Walk-through of an antibody design series against a rhodanese domain-containing protein

Target, a rhodanese domain-containing protein from Neocallimastigaceae: MGNLISGISNDDRISCEEYNEILKSNKPHVLIDVRPKGAFQAGALENAINIPKADLVDNVERIQDLLKKKAEEVNENEVPLYLICRSGITSSLSIPILKKQGIISKDVKGGLLEWKSKINPQFPI

Starting antibody, heavy-chain and light-chain variable domains, each numbered sequentially from its first residue: VH: EVKLQESGPSLVKPSQTLSLTCSVTGDSVTSGVWSWIRQFPGNRLEYMGFVYHDGETYYNPSLKSRISITRDTSKNQYYLDLNSVTTEDTAVYYCANRRSDYWGQGTTVTVSS VL: DIELTQSPATLSVTPGNSVSISCRASQSLRRINGINQLFWYQQKSHESPRLLIKYASDLESGIPSRFSGSGSGTDFTLSINSVETEDLAVYFCQQSVDLSRTFGGGTKLEIK

In silico complex, binder last:
């Protein structure tokens, strides 16, 4: 029931079903796909921005600008940041990296593999 | 070791385009963030813009209509084009890598008729 | 844009004495988690800038321990304990809160 990775908890993660509800409800947010460029180009969620884990720290100001602009579009003080990868491992490791930079995020547990399994069997992964 | 080196003209006439090259060794321009920074007479420093790992760019709003940053990944180089220059663009131009805090040596560009 | 104001513009100091350089921001540089997005650079004559201090207080690897940074929010200080002749340089603060990444105007340290 608890964390599988040191430094995060299940409160830091959402299920594929929960993320699908966010999409269906059109709730404002930013989605970052932390996979390598090649994996992203082979198939990704259409609303995702590709920033590989190794590049996250270099893109902190860019991520904050994306969040700020999305919040302004919808007249909110803030919007959530979600991370996704293939299996959920790289995205879960990315949460504390961004937290050290002052950015709060959650990841999609199980990643695109669970997304294909539970949400969209036609997903190209 | 990462090494950056600026190259291009030292003298450009007003209304022309300033074009500079940054040659990179020891790292790939497809990884990290690659910047152009200039230093005016009197020491003031200004970030001009960046190109990210994925080719996306940020341009300083004061330069946005005049600036272009591009790259050639096969040559491991990135470029600055600054259009319609005036004498106000006279400066030392640096290329820099943010991840490892490496800077080029700088190249002086004078804009004069 | 976030403005950074450095003071004084110029300092003269005898080797062995200590100095402080101020950087004031037009808005807070502190993130919600308490991390300040303020950096200090040293530029010696005819050289490119060199990073000294990250996140207001974290000394960059290879930088002598006589350099230190302090402050939070809008007010920041670079301190040099027991100044050495090699410390002759211009010192800049720089913010990374937003994409403009503005620099302060610089403080010239002269050695007497």
């Amino acid at each position: 029931m608890g964390n599988l990775i040191s430094g995060i908890s299940n409160d830091d993660r959402i299920s594929c079903e929960e993320y699908n509800e966010i999409l269906k409800s059109n709730k404002p947010h930013v989605l970052i796909d932390v996979r390598p460029k090649g994996a992203f180009q082979a198939g990704a969620l259409e609303n995702a921005i590709n920033i590989p884990k190794a590049d996250l720290v270099d893109n902190v100001e860019r991520i904050q600008d994306l969040l700020k602009k999305k919040a302004e579009e919808v007249n909110e003080n803030e919007v959530p940041l979600y991370l996704i990868c293939r299996s959920g491992i790289t995205s879960s490791l990315s949460i504390p990296i961004l937290k050290k930079q002052g950015i709060i995020s959650k990841d999609v547990k199980g990643g695109l593999l669970e997304w294909k399994s539970k949400i969209n069997p036609q997903f190209p992964i | 070791e990462v090494k950056l080196q600026e190259s291009g003209p030292s003298l450009v006439k007003p209304s022309q385009t300033l074009s500079l090259t940054c040659s990179v060794t020891g790292d790939s321009v497809t990884s990290g963030v690659w910047s152009w920074i200039r230093q005016f007479p009197g020491n003031r420093l200004e970030y001009m813009g960046f190109v990210y790992h994925d080719g996306e760019t940020y341009y300083n709003p004061s330069l946005k209509s005049r600036i272009s940053i591009t790259r050639d990944t096969s040559k491991n180089q990135y470029y600055l084009d600054l259009n319609s220059v005036t004498t106000e663009d006279t400066a030392v131009y640096y290329c820099a890598n943010r991840r490892s805090d490496y800077w080029g040596q700088g190249t002086t560009v004078t804009v004069s008729s | 844009d976030i403005e950074l104001t450095q003071s004084p513009a110029t300092l003269s100091v005898t080797p062995g004495n200590s100095v402080s350089i101020s950087c004031r921001a037009s808005q807070s540089l502190r993130r919600i988690n308490g991390i300040n997005q303020l950096f200090w650079y040293q530029q010696k004559s005819h050289e490119s800038p060199r990073l000294l201090i990250k996140y207001a207080s974290d000394l960059e690897s290879g930088i002598p321990s006589r350099f230190s940074g302090s402050g939070s929010g809008t007010d920041f200080t670079l301190s040099i304990n027991s100044v050495e002749t090699e410390d002759l340089a211009v010192y800049f603060c720089q913010q990374s809160v937003d994409l403009s990444r503005t620099f302060g105007g610089g403080t010239k340290l002269e050695i007497k």

The structures and the changes in binding described here are a computational model's predictions; none of them was measured.

1. The first candidate carried two light-chain changes, Ile35Leu in CDR-L1 and Asp98Asn in CDR-L3. Together they were expected to enhance affinity, so this candidate became the running best. Ile35 had rested against the target's Lys100, whereas Leu35 lay against Gln101. Residue 98 made only marginal contact with Glu61 in either form. Elsewhere, light-chain Arg31 gained a salt bridge with Glu61, and light-chain Leu99 reached Arg62. Asn98 removed a negative charge near the acidic Glu61, which may have helped, but the pair was never separated.

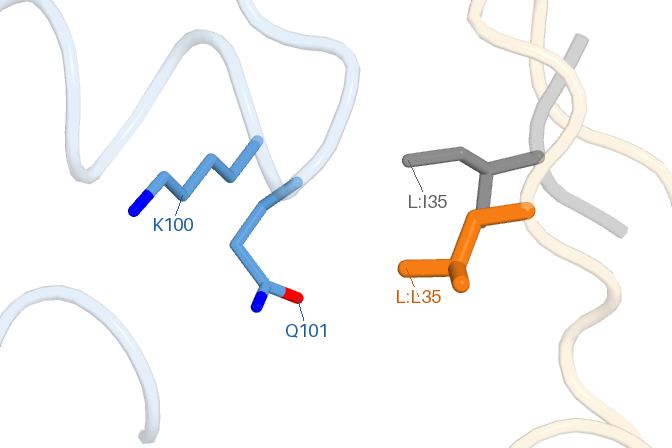
Light-chain Ile35Leu near target residues Lys100 and Gln101, with the old side chain in gray, the new one in orange and the target's residues in blue. These views use one predicted model apiece and draw its polar contacts as dashes; the text follows the consensus of the predictions, so the two can differ.

2. The next candidate made one heavy-chain change, His53Asn in CDR-H2. It was far inferior by the score, and the running best stayed as it was. The His53 side chain had hydrogen-bonded to the backbone of the target's Asn50 and nestled against Ile51, Pro52 and Asp55. With Asn53 the model found no dependable placement, so there were no new contacts to compare. Asn is also polar but smaller and not aromatic, so it probably could not fill the same space.

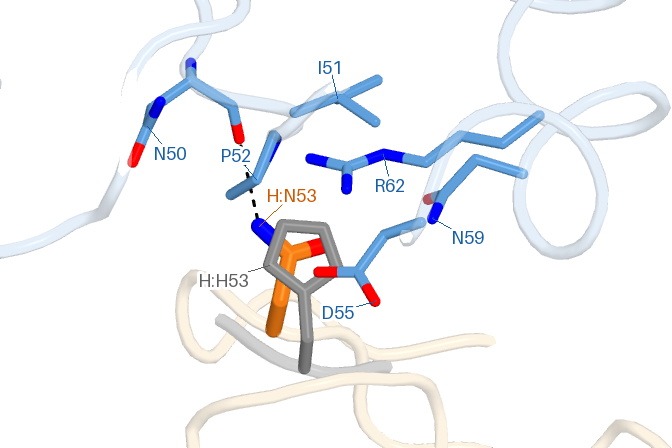
Heavy-chain His53Asn, with target residues Asn50, Ile51, Pro52, Asp55, Asn59 and Arg62.

3. Heavy-chain Gly32Tyr, in CDR-H1, was the only change in the third candidate. Affinity was expected to fall sharply, and the change was dropped. Gly32 had no side chain to offer; its contribution was a hydrogen bond from its own backbone to the target's Asp55. The model could not place the Tyr32 version reliably. The likely problem was bulk, with a large ring introduced where the chain had run close to the target.

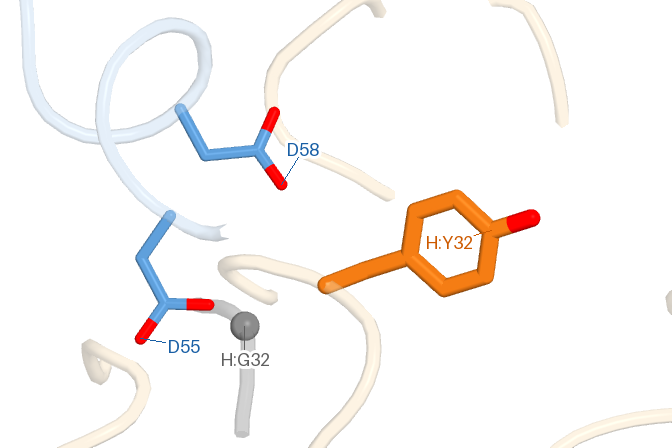
Heavy-chain Gly32Tyr, with target residues Asp55 and Asp58.

4. Two heavy-chain changes came together here: Ser31Lys in CDR-H1 and Asp54Glu in CDR-H2. The candidate was far inferior by the score and was not kept. Ser31 had only grazed the target's Asp55, while Asp54 had formed a salt bridge with Arg62. Glu54 kept the negative charge and Lys31 brought a positive one towards an acidic residue, so charge alone would not have forecast this result. No trustworthy pose emerged, and the contacts do not explain the drop or say which change caused it.

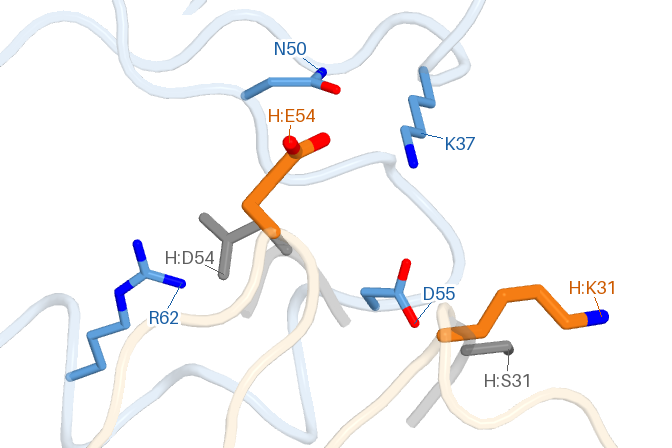
Heavy-chain Asp54Glu and Ser31Lys, laid onto the earlier design's pose, with target residues Lys37, Asn50, Asp55 and Arg62.

5. This candidate had a single light-chain change, Asn33Gly in CDR-L1. It was superior by the score and became the running best. On paper it gave up a good deal: the Asn33 side chain had hydrogen-bonded to the backbone of the target's Lys99 and Lys100 and rested on Gly102, whereas Gly33 made only slight contact with all three. The salt bridge between light-chain Arg31 and Glu61 also disappeared. The listed contacts therefore do not account for the gain; the smaller residue may simply have let the loop settle more comfortably.

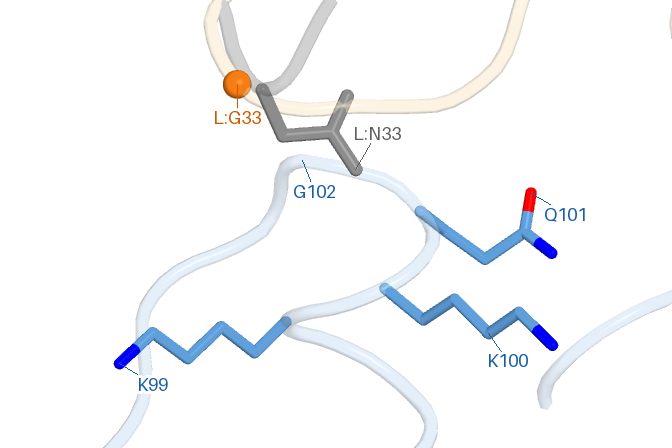
Light-chain Asn33Gly, with target residues Lys99, Lys100, Gln101 and Gly102.

6. Heavy-chain Tyr52Arg in CDR-H2 was combined with light-chain Tyr55Trp in CDR-L2. The pair was expected to reduce affinity severely, and the running best was retained. Tyr52 had lain against the target's Asn59 and Arg62; Arg52 held no lasting contact, perhaps because its positive charge was unwelcome beside Arg62. Tyr55 had lightly touched Val57 and Gln101. Trp55 instead met Lys68 and Glu72 and hydrogen-bonded to the backbone of Asn77, but in a different overall pose, so the separate effects cannot be untangled.

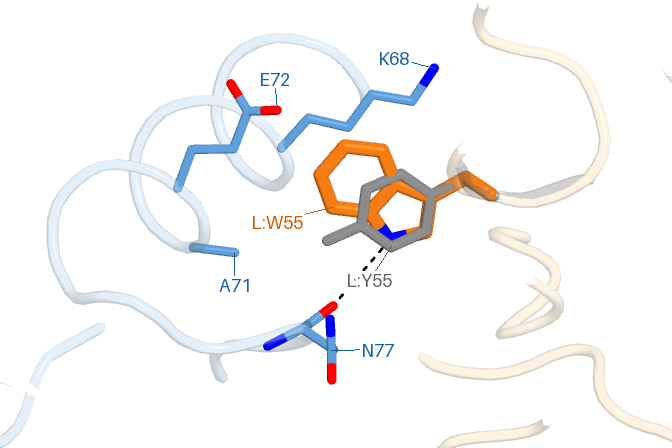
Light-chain Tyr55Trp, with the old binder laid onto the new pose and target residues Lys68, Ala71, Glu72 and Asn77.

7. The seventh candidate paired heavy-chain Glu56Met in CDR-H2 with light-chain Asn98Asp, which restored the starting residue in CDR-L3. It was expected to enhance affinity and was carried forward. Met56 rested on the target's Arg62 just as Glu56 had, and Asp98 still only brushed Glu61. The differences lay elsewhere: light-chain Arg31 hydrogen-bonded to the backbone of Gln101 and lay against Gly102, and light-chain Tyr55 packed on Gln101, while light-chain Leu99 left Arg62. An uncharged, flexible Met may suit that packing role, but the pair leaves the credit unassigned.

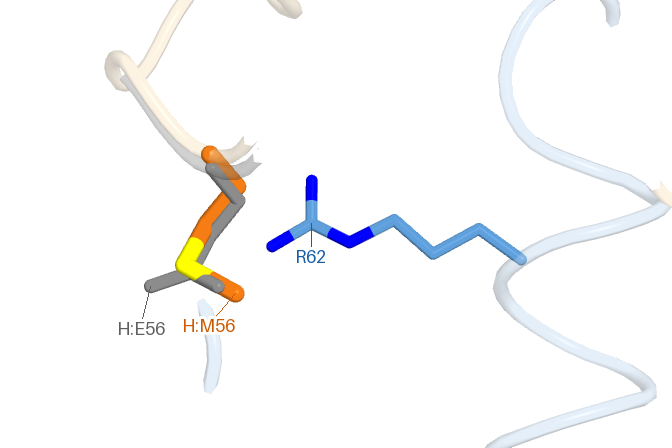
Heavy-chain Glu56Met, with target residue Arg62.

8. Heavy-chain Tyr52Phe and light-chain Tyr55Ser were tried together. This candidate was far inferior by the score, and the running best held. Phe52 still covered the target's Asn59 and Arg62, as Tyr52 had. Ser55 kept no steady contact, whereas Tyr55 had both hydrogen-bonded to and packed on Gln101. Hydrogen bonds from heavy-chain Arg98 to Asp58 and from light-chain Gln37 to Gln101 were lost too, as was a backbone pairing between light-chain Leu35 and Lys100. The small Ser probably could not replace the ring, though the Phe change may also have contributed.

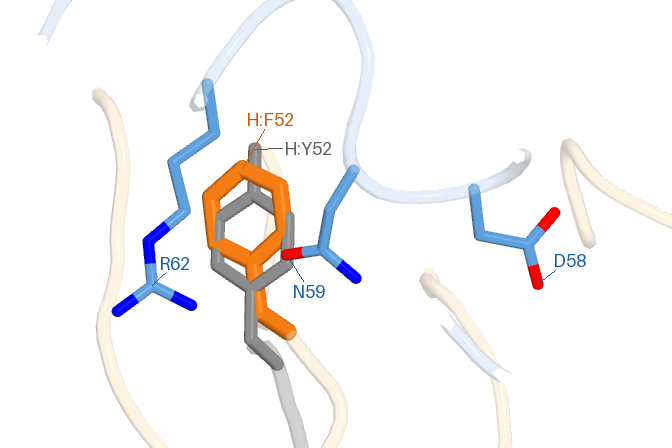
Heavy-chain Tyr52Phe, with target residues Asp58, Asn59 and Arg62.

9. Heavy-chain Arg98Lys in CDR-H3 was joined by light-chain Arg101Tyr in CDR-L3. The pair was expected to reduce affinity, though less drastically than the previous one, and it was not kept. Lys98 preserved the hydrogen bond to the backbone of the target's Asp58 and the salt bridge with Glu61, but lost the packing on Asp58. Tyr101 exchanged a salt bridge with Glu61 for a hydrogen bond and packing. Light-chain Arg31 swung from Gln101 and Gly102 to Val60, Glu61 and Gln64. Losing a positive charge opposite Glu61 may have mattered, but the two changes were not separated.

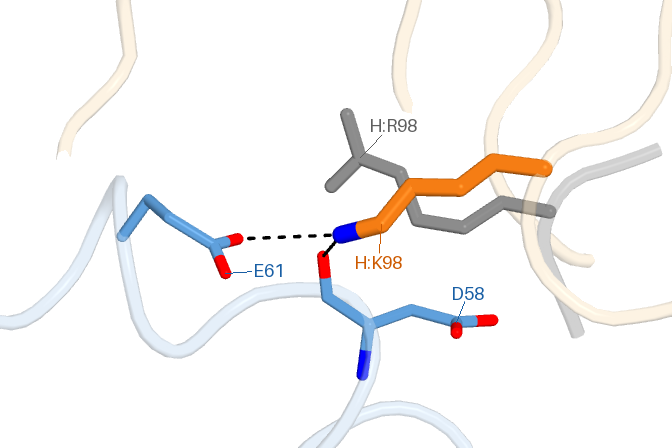
Heavy-chain Arg98Lys, with target residues Asp58 and Glu61.

10. Two light-chain changes, Arg31Ser in CDR-L1 and Tyr55Thr in CDR-L2, made up this candidate. It was far inferior by the score, and the running best stood. Arg31 had hydrogen-bonded to the backbone of the target's Gln101 and rested on Gly102; Ser31 made only fleeting contact. Thr55 lost Tyr55's hold on Gln101. New contacts from neighbouring light-chain residues to Gln101 and Gly102 did not compensate. Both replacements were much smaller, which probably left this edge poorly covered.

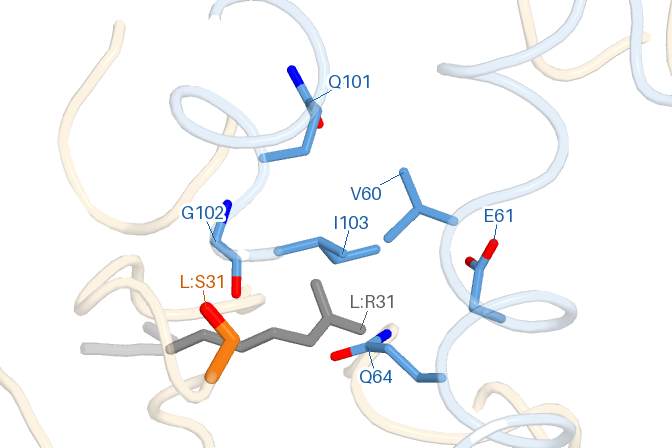
Light-chain Arg31Ser, with target residues Val60, Glu61, Gln64, Gln101, Gly102 and Ile103.

11. Heavy-chain Gly32 was revisited with the smallest possible side chain, as Gly32Ala alone. Affinity was still expected to fall sharply, and Gly32 remained. The hydrogen bond from the Gly32 backbone to the target's Asp55 was gone, and Ala32 made no stable contact in its place. Taken with Gly32Tyr, this suggests that there is little room here for any side chain.

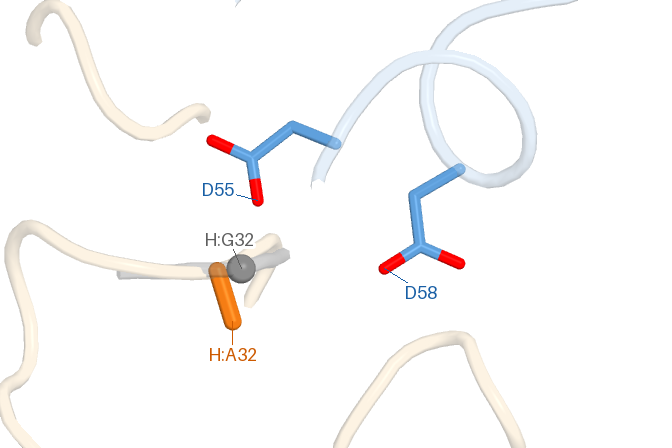
Heavy-chain Gly32Ala, with target residues Asp55 and Asp58.

12. Light-chain Tyr55His was tested by itself. It was far inferior by the score and was set aside. His55 lost both the hydrogen bond to and the packing on the target's Gln101. Light-chain Leu35 also let go of Lys100, and light-chain Gln37 of Gln101, although Arg31 picked up packing on Val60 and Gln101. His is aromatic and polar but smaller than Tyr, so reach may be what it lacked.

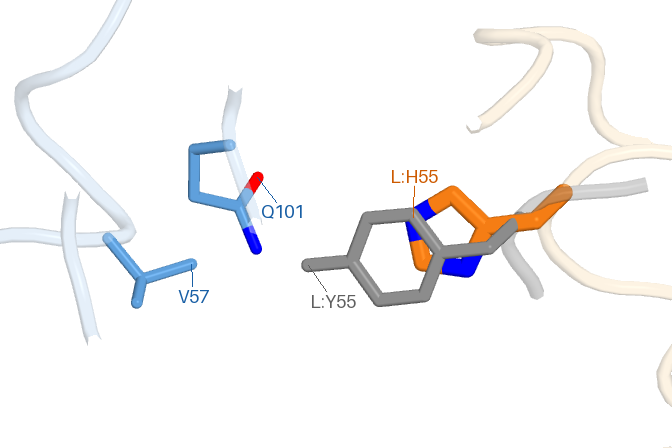
Light-chain Tyr55His, with target residues Val57 and Gln101.

13. Neighbouring light-chain changes in CDR-L1, Gly33Arg and Gly34Ala, were made together. They were expected to reduce affinity greatly, and both glycines stayed. Arg33 only skimmed the target's Lys99, while Ala34 gained packing on Gln101. Light-chain Arg31 moved from Gly102 to Gln64. A positive charge beside Lys99 was probably unfavorable, but the share belonging to Ala34 is unknown.

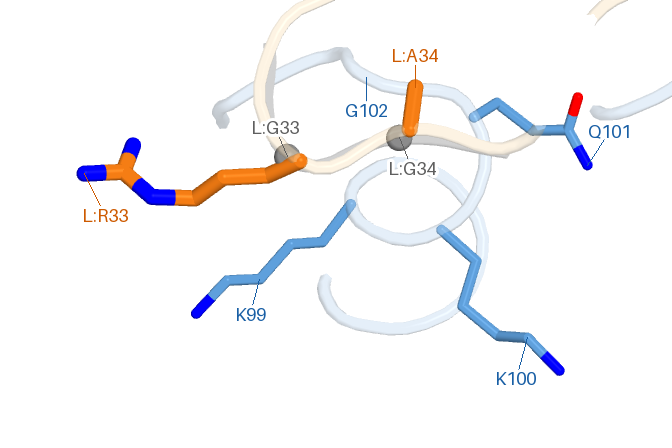
Light-chain Gly34Ala and Gly33Arg, with target residues Lys99, Lys100, Gln101 and Gly102.

14. Heavy-chain Tyr52Val was examined alone. It was far inferior by the score, and Tyr52 was kept. Tyr52 had packed on the target's Asn59 and Arg62, but the model gave no reliable position for the Val52 version. Val is smaller and lacks an aromatic ring, so it probably covered those residues less well.

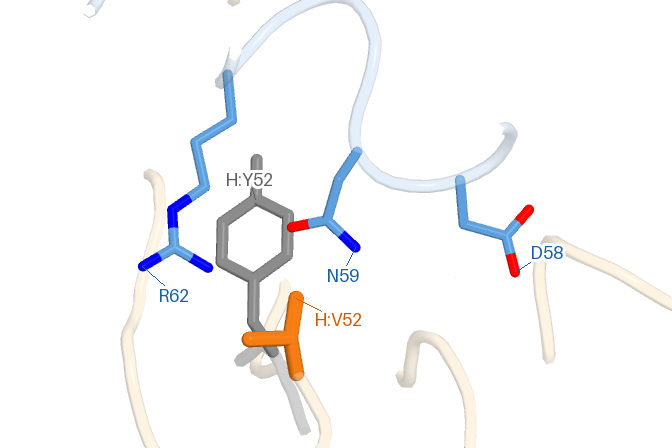
Heavy-chain Tyr52Val, laid onto the earlier design's pose, with target residues Asp58, Asn59 and Arg62.

The overall best was the seventh candidate, expected to bind far more tightly than the starting antibody. It differs from the start by light-chain Ile35Leu and Asn33Gly and heavy-chain Glu56Met.

Final antibody, heavy chain and light chain: VH: EVKLQESGPSLVKPSQTLSLTCSVTGDSVTSGVWSWIRQFPGNRLEYMGFVYHDGMTYYNPSLKSRISITRDTSKNQYYLDLNSVTTEDTAVYYCANRRSDYWGQGTTVTVSS VL: DIELTQSPATLSVTPGNSVSISCRASQSLRRIGGLNQLFWYQQKSHESPRLLIKYASDLESGIPSRFSGSGSGTDFTLSINSVETEDLAVYFCQQSVDLSRTFGGGTKLEIK

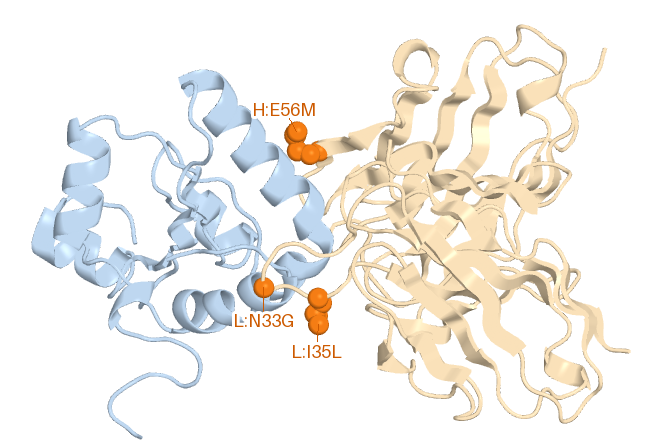
The whole final complex, with the target in pale blue, the binder in pale orange and the side chains that differ from the start as orange spheres.

What this target wants from a binder, as far as the predictions go, is a close fit joined to well-placed charge. On the heavy chain, they favor Gly at position 32, where both Ala and Tyr fared badly, and His at 53 over the smaller Asn. They favor Tyr at 52: Val failed alone, while Arg and Phe failed only in pairs, so the verdict on those two is less certain. Asp54, paired with the target's Arg62, is best left alone, though its one replacement came with a second change.

The target's acidic residues, Asp55, Asp58 and Glu61, face heavy-chain Arg98 and Arg99 and light-chain Arg101. Positive side chains suit these positions, although Arg99 was never varied and the other two were changed only together.

On the light chain, Tyr55 appears central for its hold on Gln101; His failed alone, and Trp, Ser and Thr failed in company. Gly is favored over Asn at 33, and Arg there is a doubtful choice so close to Lys99. Leu35 and heavy-chain Met56 arrived in favorable pairs, so their individual worth is unproven. Position 98 accepted both Asp and Asn.

The predictions advise against adding bulk at heavy-chain Gly32, shrinking the side chains that cover Asn59, Arg62 and Gln101, and placing positive charge beside the target's own Lys and Arg residues.